Tuning a nanobody against a DUF1871 protein

The starting design was a nanobody modelled against a largely helical face of a DUF1871 domain-containing protein from Bacillales. Every structure here was computed, and every verdict on binding is a prediction drawn from those models, not a measurement.

Target sequence: MEVQVMHMMMYQALDQWDPFRCGEGNYDTEIADAIHAVHDLDSPDKLARKIQGIYEFSFESIIPLEQCKKMAETLLVIKNSGSCTI

Starting nanobody: EVQLLESGGGEVQPGGSLRLSCAASGFTSSNPPSSWYRQAPGKQREWVSIILDDGSTHYAESVKGRFTISRDNAKNTLYLQMSSLRAEDTAVYYCARIGIDASSPEGVPLGFYWGQGTLVTVKP

Here is the predicted structure of the unmutated complex.
Amino acid sequence: MEVQVMHMMMYQALDQWDPFRCGEGNYDTEIADAIHAVHDLDSPDKLARKIQGIYEFSFESIIPLEQCKKMAETLLVIKNSGSCTI
Amino acid sequence: EVQLLESGGGEVQPGGSLRLSCAASGFTSSNPPSSWYRQAPGKQREWVSIILDDGSTHYAESVKGRFTISRDNAKNTLYLQMSSLRAEDTAVYYCARIGIDASSPEGVPLGFYWGQGTLVTVKP
């Protein structure tokens, strides 16, 4: 899978997620940071905590870790081009 | 309650055509990114094609010019039109979609969903 297509899939997954009910399109900075973090991290647990921290920094509110884990797992499936164990 | 059901697979001669369908239910998102993957016997699952929320399409190099992805949002159905089929296209084809819990106002992530697959066999 081309990197550009991979990033488009990751963006669309993250953009559907509205953890603070701000509406779509209000998380572009956090989404960019999360996509960057996916390239640095392969552990779902580490990635989930990184995502949690990215959003906490911007919004001063904590997303439950379970939601961040589900998003992290989704992003890692996209990164691995469908080599998933679901 | 979320389901993806592939159909349209079968046996075909080289150079032949098939149209795969993927009916989705239990999703409430209007235009989630939707994709096709395939897995040949003894190989890893590989990406084939995606249609994005803006309608743009992308293909793996191995299928460019031969496969066309499309969707019918009113029927919540994803399609893959395959033509000029080759023996290396023999695989189980899966549709895939990202799920969001639309009953929650924040859209809690449900994960990456796959159908059960439909077998395409290109006979020599």

Residues are numbered sequentially along each chain, not by an antibody scheme, and all mutations were in the nanobody.

The nanobody's CDR2 lay along the helix near the target's N-terminus, with Ile50, Leu52 and His58 covering target Val5, Met8, Met9 and Gln12. Target Gln12 also formed a hydrogen bond with Asp53 of CDR2 and touched Pro33 of CDR1. From the framework, Trp47 met target Val5 and Tyr37 met target Ser81.

The long CDR3 covered the rest. Its Ile98 and Ile100 reached target Ala13, Gln16 and Thr74, while Pro105 and Glu106 met the target loop carrying Asp18, Pro19 and Arg21. Further along CDR3, Pro109 rested on target Trp17, Gln67 and Met71, and Phe112 on target Thr74, Val77 and Ile78. This design was the first baseline, meaning the best design so far, from which each mutant was made and against which it was judged.

Pro105→Glu, in CDR3, was predicted to be tolerated, with no gain, and was not kept. The proline had leaned on target Arg21, but glutamate found no stable partner despite its complementary charge. Neighbouring binder Glu106 also lost its hold on target Asp18 and Pro19, which suggests that these loop contacts were contributing little.

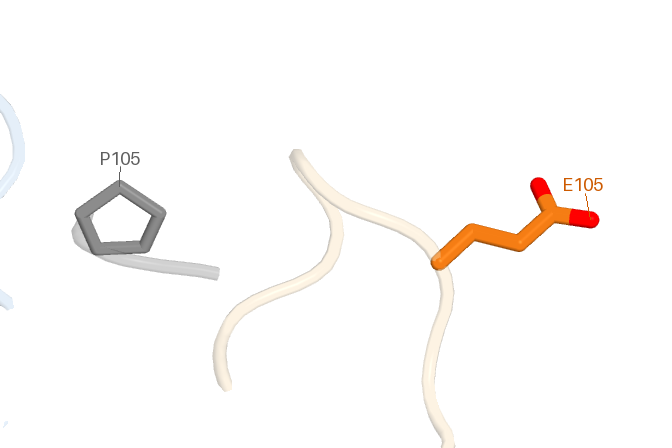
Pro105→Glu with the old binder laid onto the new pose, the old side chain gray and the new one orange; target residues, blue in close-ups, are too distant to appear here. The close-ups each come from a single predicted structure, whose polar contacts are dashed; the text follows the consensus of the predictions, so the two can differ.

Leu52→Ile, in CDR2, left computed binding about where it was, so leucine stayed. Both isomers sat against target Met8 and Gln12, as might be expected of equally sized hydrophobic side chains. Binder Asp53 lost a hydrogen bond to target Gln12 without an evident penalty.

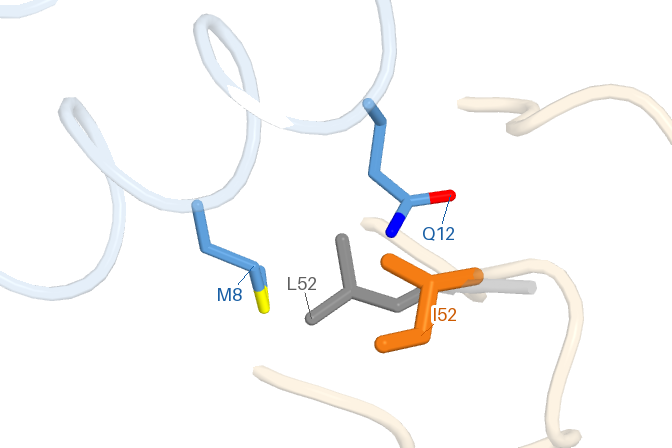
Leu52→Ile beside target Met8 and Gln12.

Glu106→Pro, in CDR3, was predicted to be advantageous and became the baseline. Glutamate had made a backbone-to-backbone hydrogen bond with target Asp18 and touched Pro19, whereas proline only grazed target Gln67. Around it, binder Gly107 gained a backbone hydrogen bond to target Trp17, and binder Asp53 gained one to target Gln12. Binder Ile98 shifted from target Thr74 to Ile78, while Ile100 and Pro105 let go of target Gln16 and Arg21. Proline restricts the backbone, so the benefit probably came from the shape of the loop.

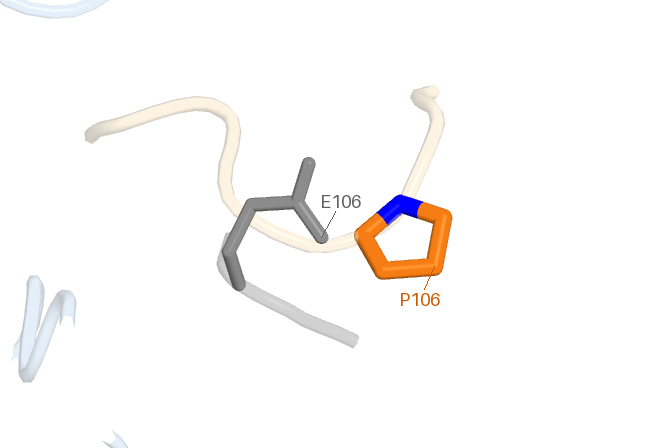
Glu106→Pro with the old binder laid onto the new pose and no target residue near enough to draw.

With Asp53→Asn, in CDR2, the predicted effect was neutral and the baseline stood. Asparagine preserved the hydrogen bonds and packing with target Gln12 but dropped a hydrogen bond to target Gln16. Neither that bond nor the negative charge appeared essential.

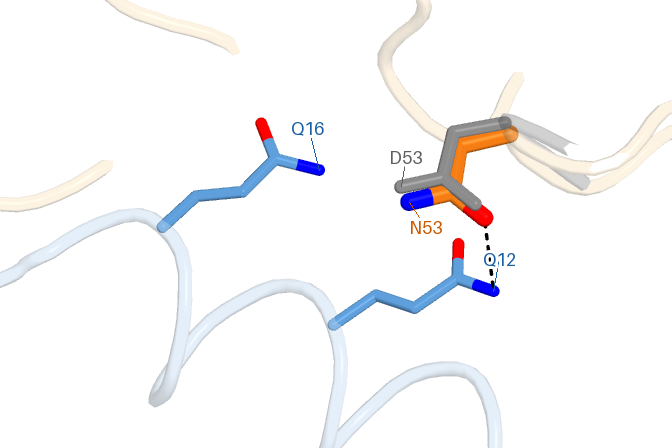
Asp53→Asn with target Gln12 and Gln16.

Phe112→Gln, late in CDR3, ranked far worse and was discarded. Phenylalanine had covered target Val77 and Ile78, a hydrophobic patch on a helix. The mutant could not be placed reliably, so its contacts are unknown, but a polar amide is plausibly a poor match for that surface.

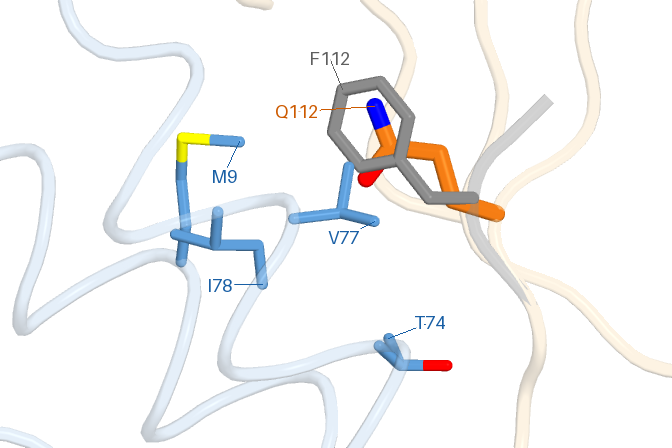
Phe112→Gln with target Met9, Thr74, Val77 and Ile78.

Computed binding went down with Phe112→Met, and phenylalanine stayed. Methionine still reached target Val77 but lost Ile78. Hydrophobic character alone seemed insufficient, perhaps because a flexible chain covers the patch less well than a flat ring.

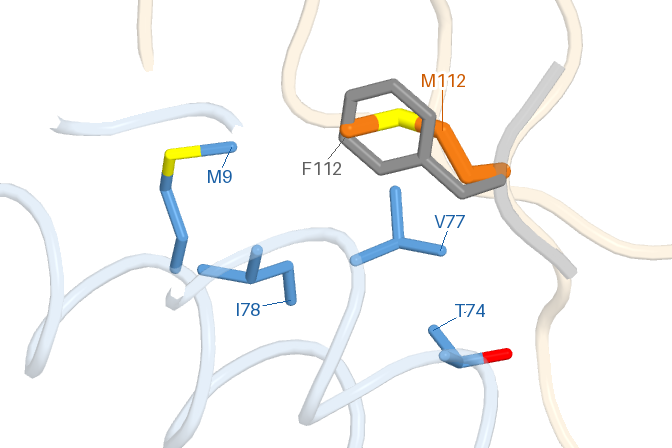
Phe112→Met near target Met9, Thr74, Val77 and Ile78.

Phe112→Trp was predicted to be damaging and was set aside. Tryptophan retained target Val77 and Ile78 and added Met9, so the contacts alone do not explain the decline. The larger ring may have fitted awkwardly in a space that suited phenylalanine.

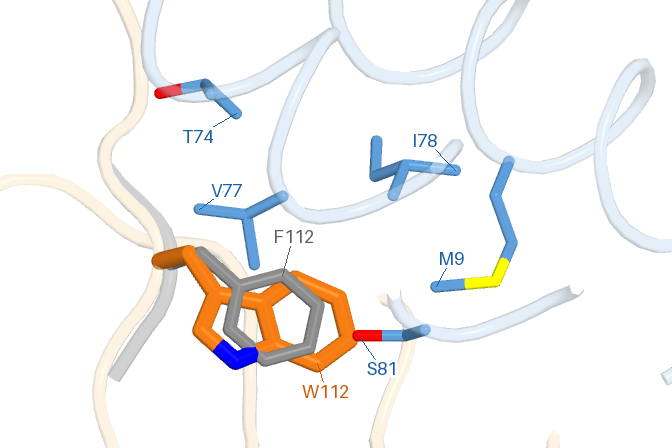
Phe112→Trp among target Met9, Thr74, Val77, Ile78 and Ser81.

For Gly107→Phe, in CDR3, the predicted effect was negative, and glycine was retained. The new ring lay against target Trp17 and Asp18, but the backbone hydrogen bond to Trp17 disappeared. Binder Ile98, Ile100 and Pro105 returned to their starting partners, while binder Val108 and Leu110 lost target Lys70 and Gln16, respectively. Glycine allows backbone angles that other residues resist, and the baseline's loop shape may have depended on them.

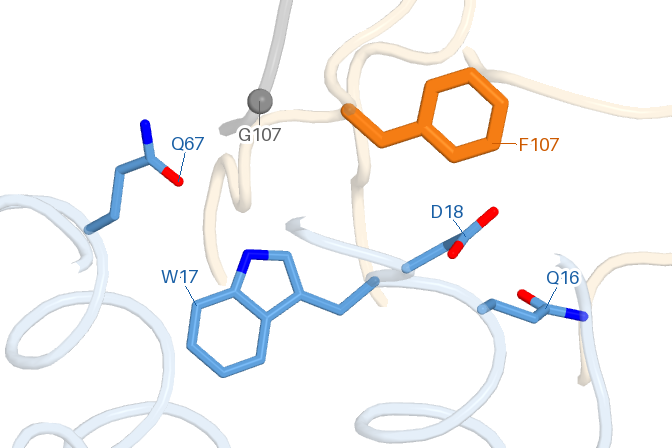
Gly107→Phe with target Gln16, Trp17, Asp18 and Gln67.

Val108→Ser, in CDR3, raised computed binding and joined Pro106 in the baseline. Valine had pressed against target Lys70, while serine merely brushed target Trp17. Binder Leu110, however, now settled against Trp17. A small polar residue may have let the loop seat its hydrophobic residues more closely.

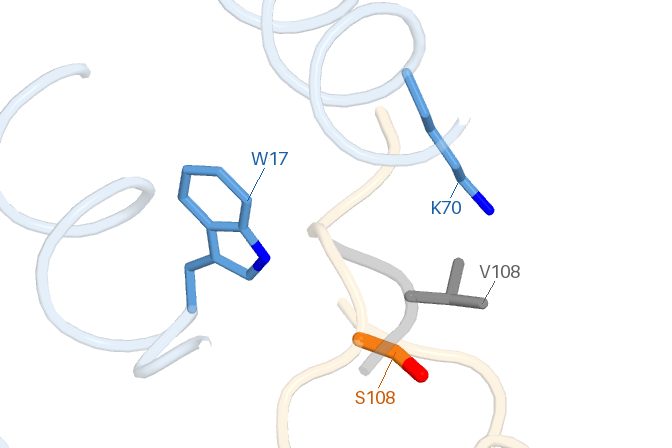
Val108→Ser beside target Trp17 and Lys70.

Ile50→Thr, in CDR2, ranked better and was carried forward. Isoleucine had contacted target Met9, and threonine contacted both Met9 and Val5. Threonine is branched like isoleucine but shorter, which may have allowed a snugger fit against the helix. No hydrogen bond to the target appeared for its hydroxyl.

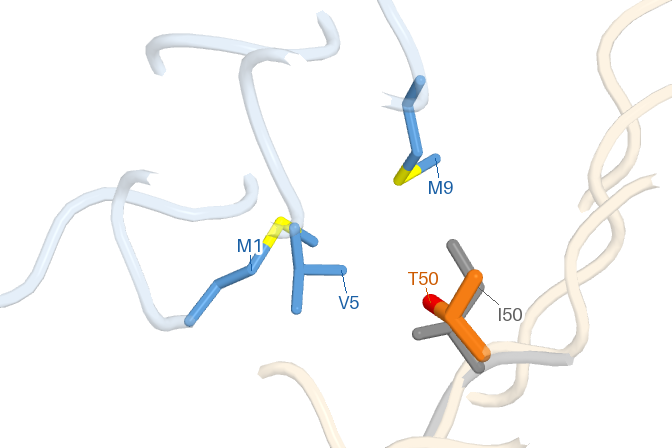
Ile50→Thr with target Met1, Val5 and Met9.

Leu52→Ile, now made alongside Thr50, Pro106 and Ser108, was predicted to be tolerated but did not displace the baseline. Target Met8 and Gln12 remained its partners, and binder His58 picked up Met8. The two isomers thus looked interchangeable in both backgrounds.

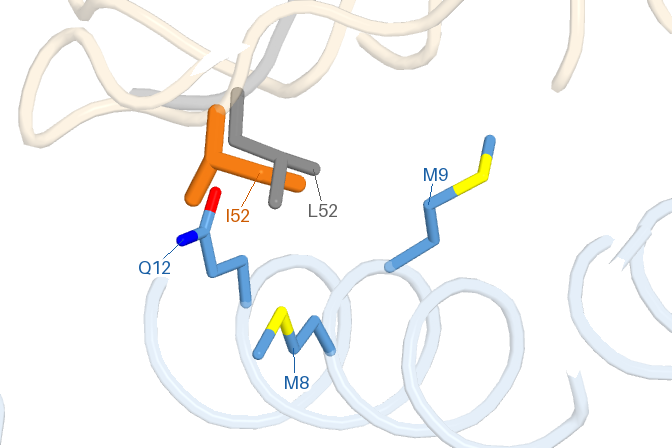
Leu52→Ile near target Met8, Met9 and Gln12.

Ser108→Val, restoring the starting residue, lowered computed binding, so serine stayed. Valine traded the light touch on target Trp17 for packing against target Lys70, while binder Pro106 lost target Arg21 and binder Leu110 lost target Met71. Taken with the forward mutation, this suggests that valine made its own contact at its neighbours' expense.

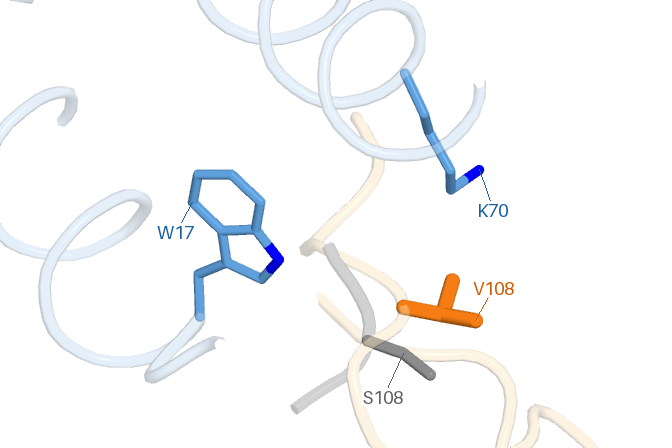
Ser108→Val with target Trp17 and Lys70.

Leu52→Trp ranked worse and was not kept. Tryptophan spread beyond target Met8 and Gln12 onto Val5 and Met9, and binder His58 gained target Met8. Yet binder Pro33 lost target Met9, Thr50 lost target Val5, and Asp53 lost its backbone hydrogen bond to target Gln12. The bulky ring apparently crowded out residues that were already well placed.

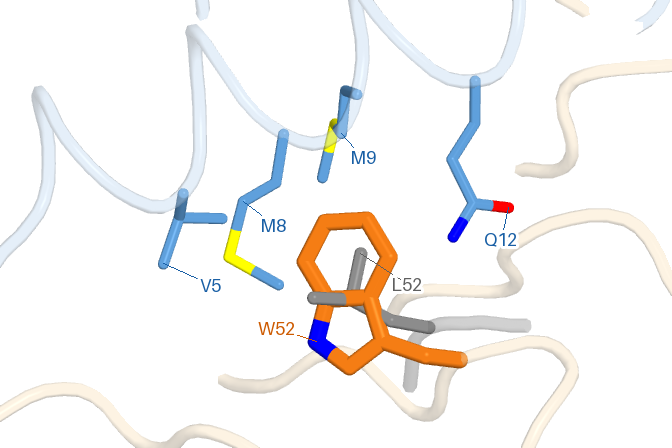
Leu52→Trp among target Val5, Met8, Met9 and Gln12.

Tyr113→Asp, at the end of CDR3, was predicted to be severely damaging and was rejected. Tyrosine had only skimmed target Lys70, and aspartate made no lasting contact, so direct interactions explain little. Elsewhere, binder Leu110 came away from target Ala13, Gln16 and Trp17, while binder Ile100, Pro105 and Pro106 picked up target Gln16, Arg21 and Pro19, respectively. Tyrosine may have been bracing the loop from within the nanobody.

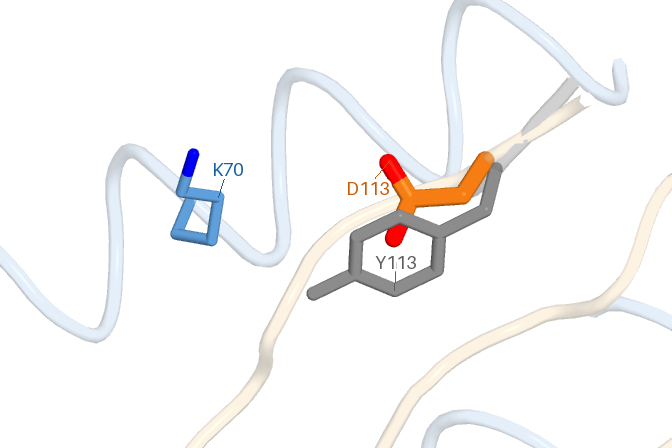
Tyr113→Asp with target Lys70.

Pro106→Glu, a return to the starting residue, sent computed binding sharply down, and proline remained. In this baseline proline lay against target Arg21, which glutamate scarcely reached. Binder Gly107 also lost its backbone hydrogen bond to target Trp17. That bond had arrived with proline and now left with it, supporting a role for proline in shaping the loop.

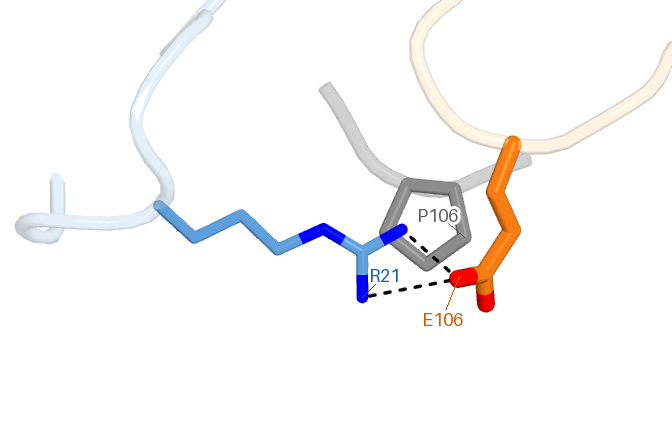
Pro106→Glu beside target Arg21.

The predicted effect of Phe112→Arg was strongly negative, leaving the baseline unchanged. Phenylalanine had rested on target Thr74, Val77 and Ile78, whereas the mutant's placement was too uncertain to interpret. As with glutamine, a likely cause was putting a polar group, this time charged, on a mostly hydrophobic patch.

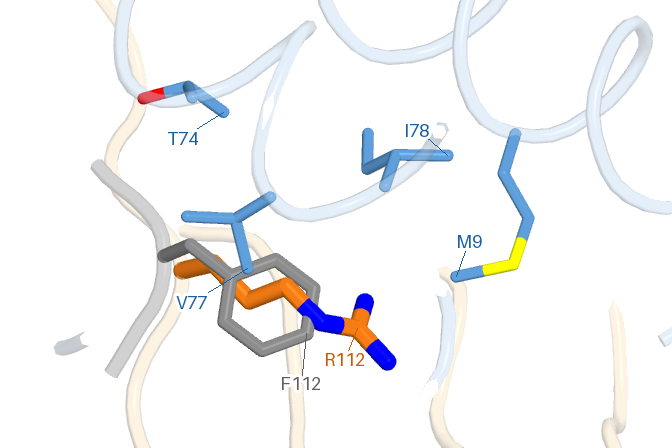
Phe112→Arg with target Met9, Thr74, Val77 and Ile78.

Tyr113→Met ranked far worse, and tyrosine was retained. The faint contact with target Lys70 vanished, and binder Leu110 again lost target Ala13, Gln16 and Trp17. Binder Ile100 moved onto target Gln16 and Trp17, and Ile98 onto target Thr74, without making up the difference. Since hydrophobic and charged replacements both dislodged Leu110, the loop probably relied on something particular to tyrosine, such as its ring.

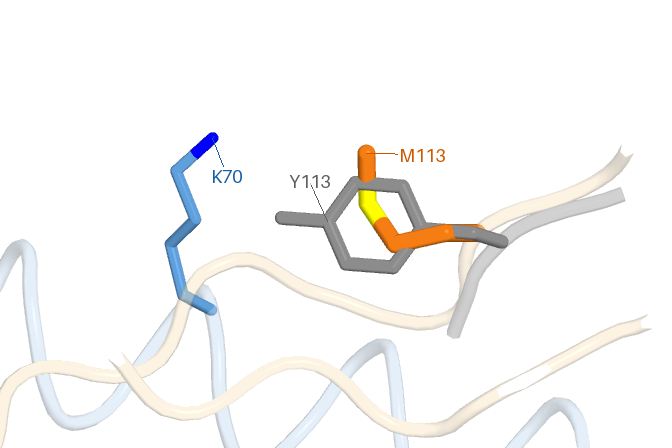
Tyr113→Met near target Lys70.

The best design overall carried Ile50→Thr, Glu106→Pro and Val108→Ser. It ranked far better than the start, and its interface was predicted with confidence.

Final nanobody: EVQLLESGGGEVQPGGSLRLSCAASGFTSSNPPSSWYRQAPGKQREWVSTILDDGSTHYAESVKGRFTISRDNAKNTLYLQMSSLRAEDTAVYYCARIGIDASSPPGSPLGFYWGQGTLVTVKP

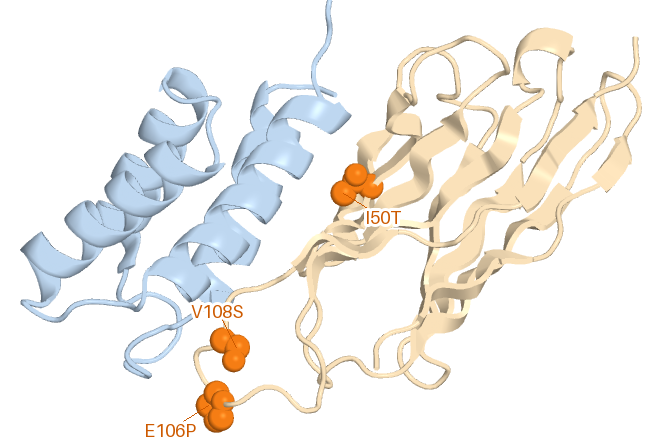
The whole final complex, with the target pale blue, the binder pale orange and the side chains that differ from the start as orange spheres.

Along the target's N-terminal helix, the predictions favor modestly sized binder side chains: threonine at 50 against target Val5 and Met9, leucine or isoleucine at 52 against target Met8 and Gln12, and aspartate or asparagine at 53 to hydrogen bond with target Gln12.

In CDR3, they favor a hydrophobic surface built from Pro109, Leu110 and Phe112. Pro109 and Leu110, neither of which was mutated, both met target Trp17 and Met71 in the final model, and Leu110 also reached target Ala13 and Gln16 and made a backbone hydrogen bond to Thr74. Phenylalanine at 112 suited target Thr74, Val77 and Ile78 better than any replacement tried. The favored supporting residues are proline at 106, glycine at 107 with its backbone bond to target Trp17, serine at 108 and tyrosine at 113.

The predictions argue against bulky rings at binder positions 52 and 107, glutamate at 106, valine at 108, replacing Tyr113, and polar, flexible or oversized side chains at 112. Against this target, a residue that touched more surface often ranked below one that appeared to keep its neighbours in place.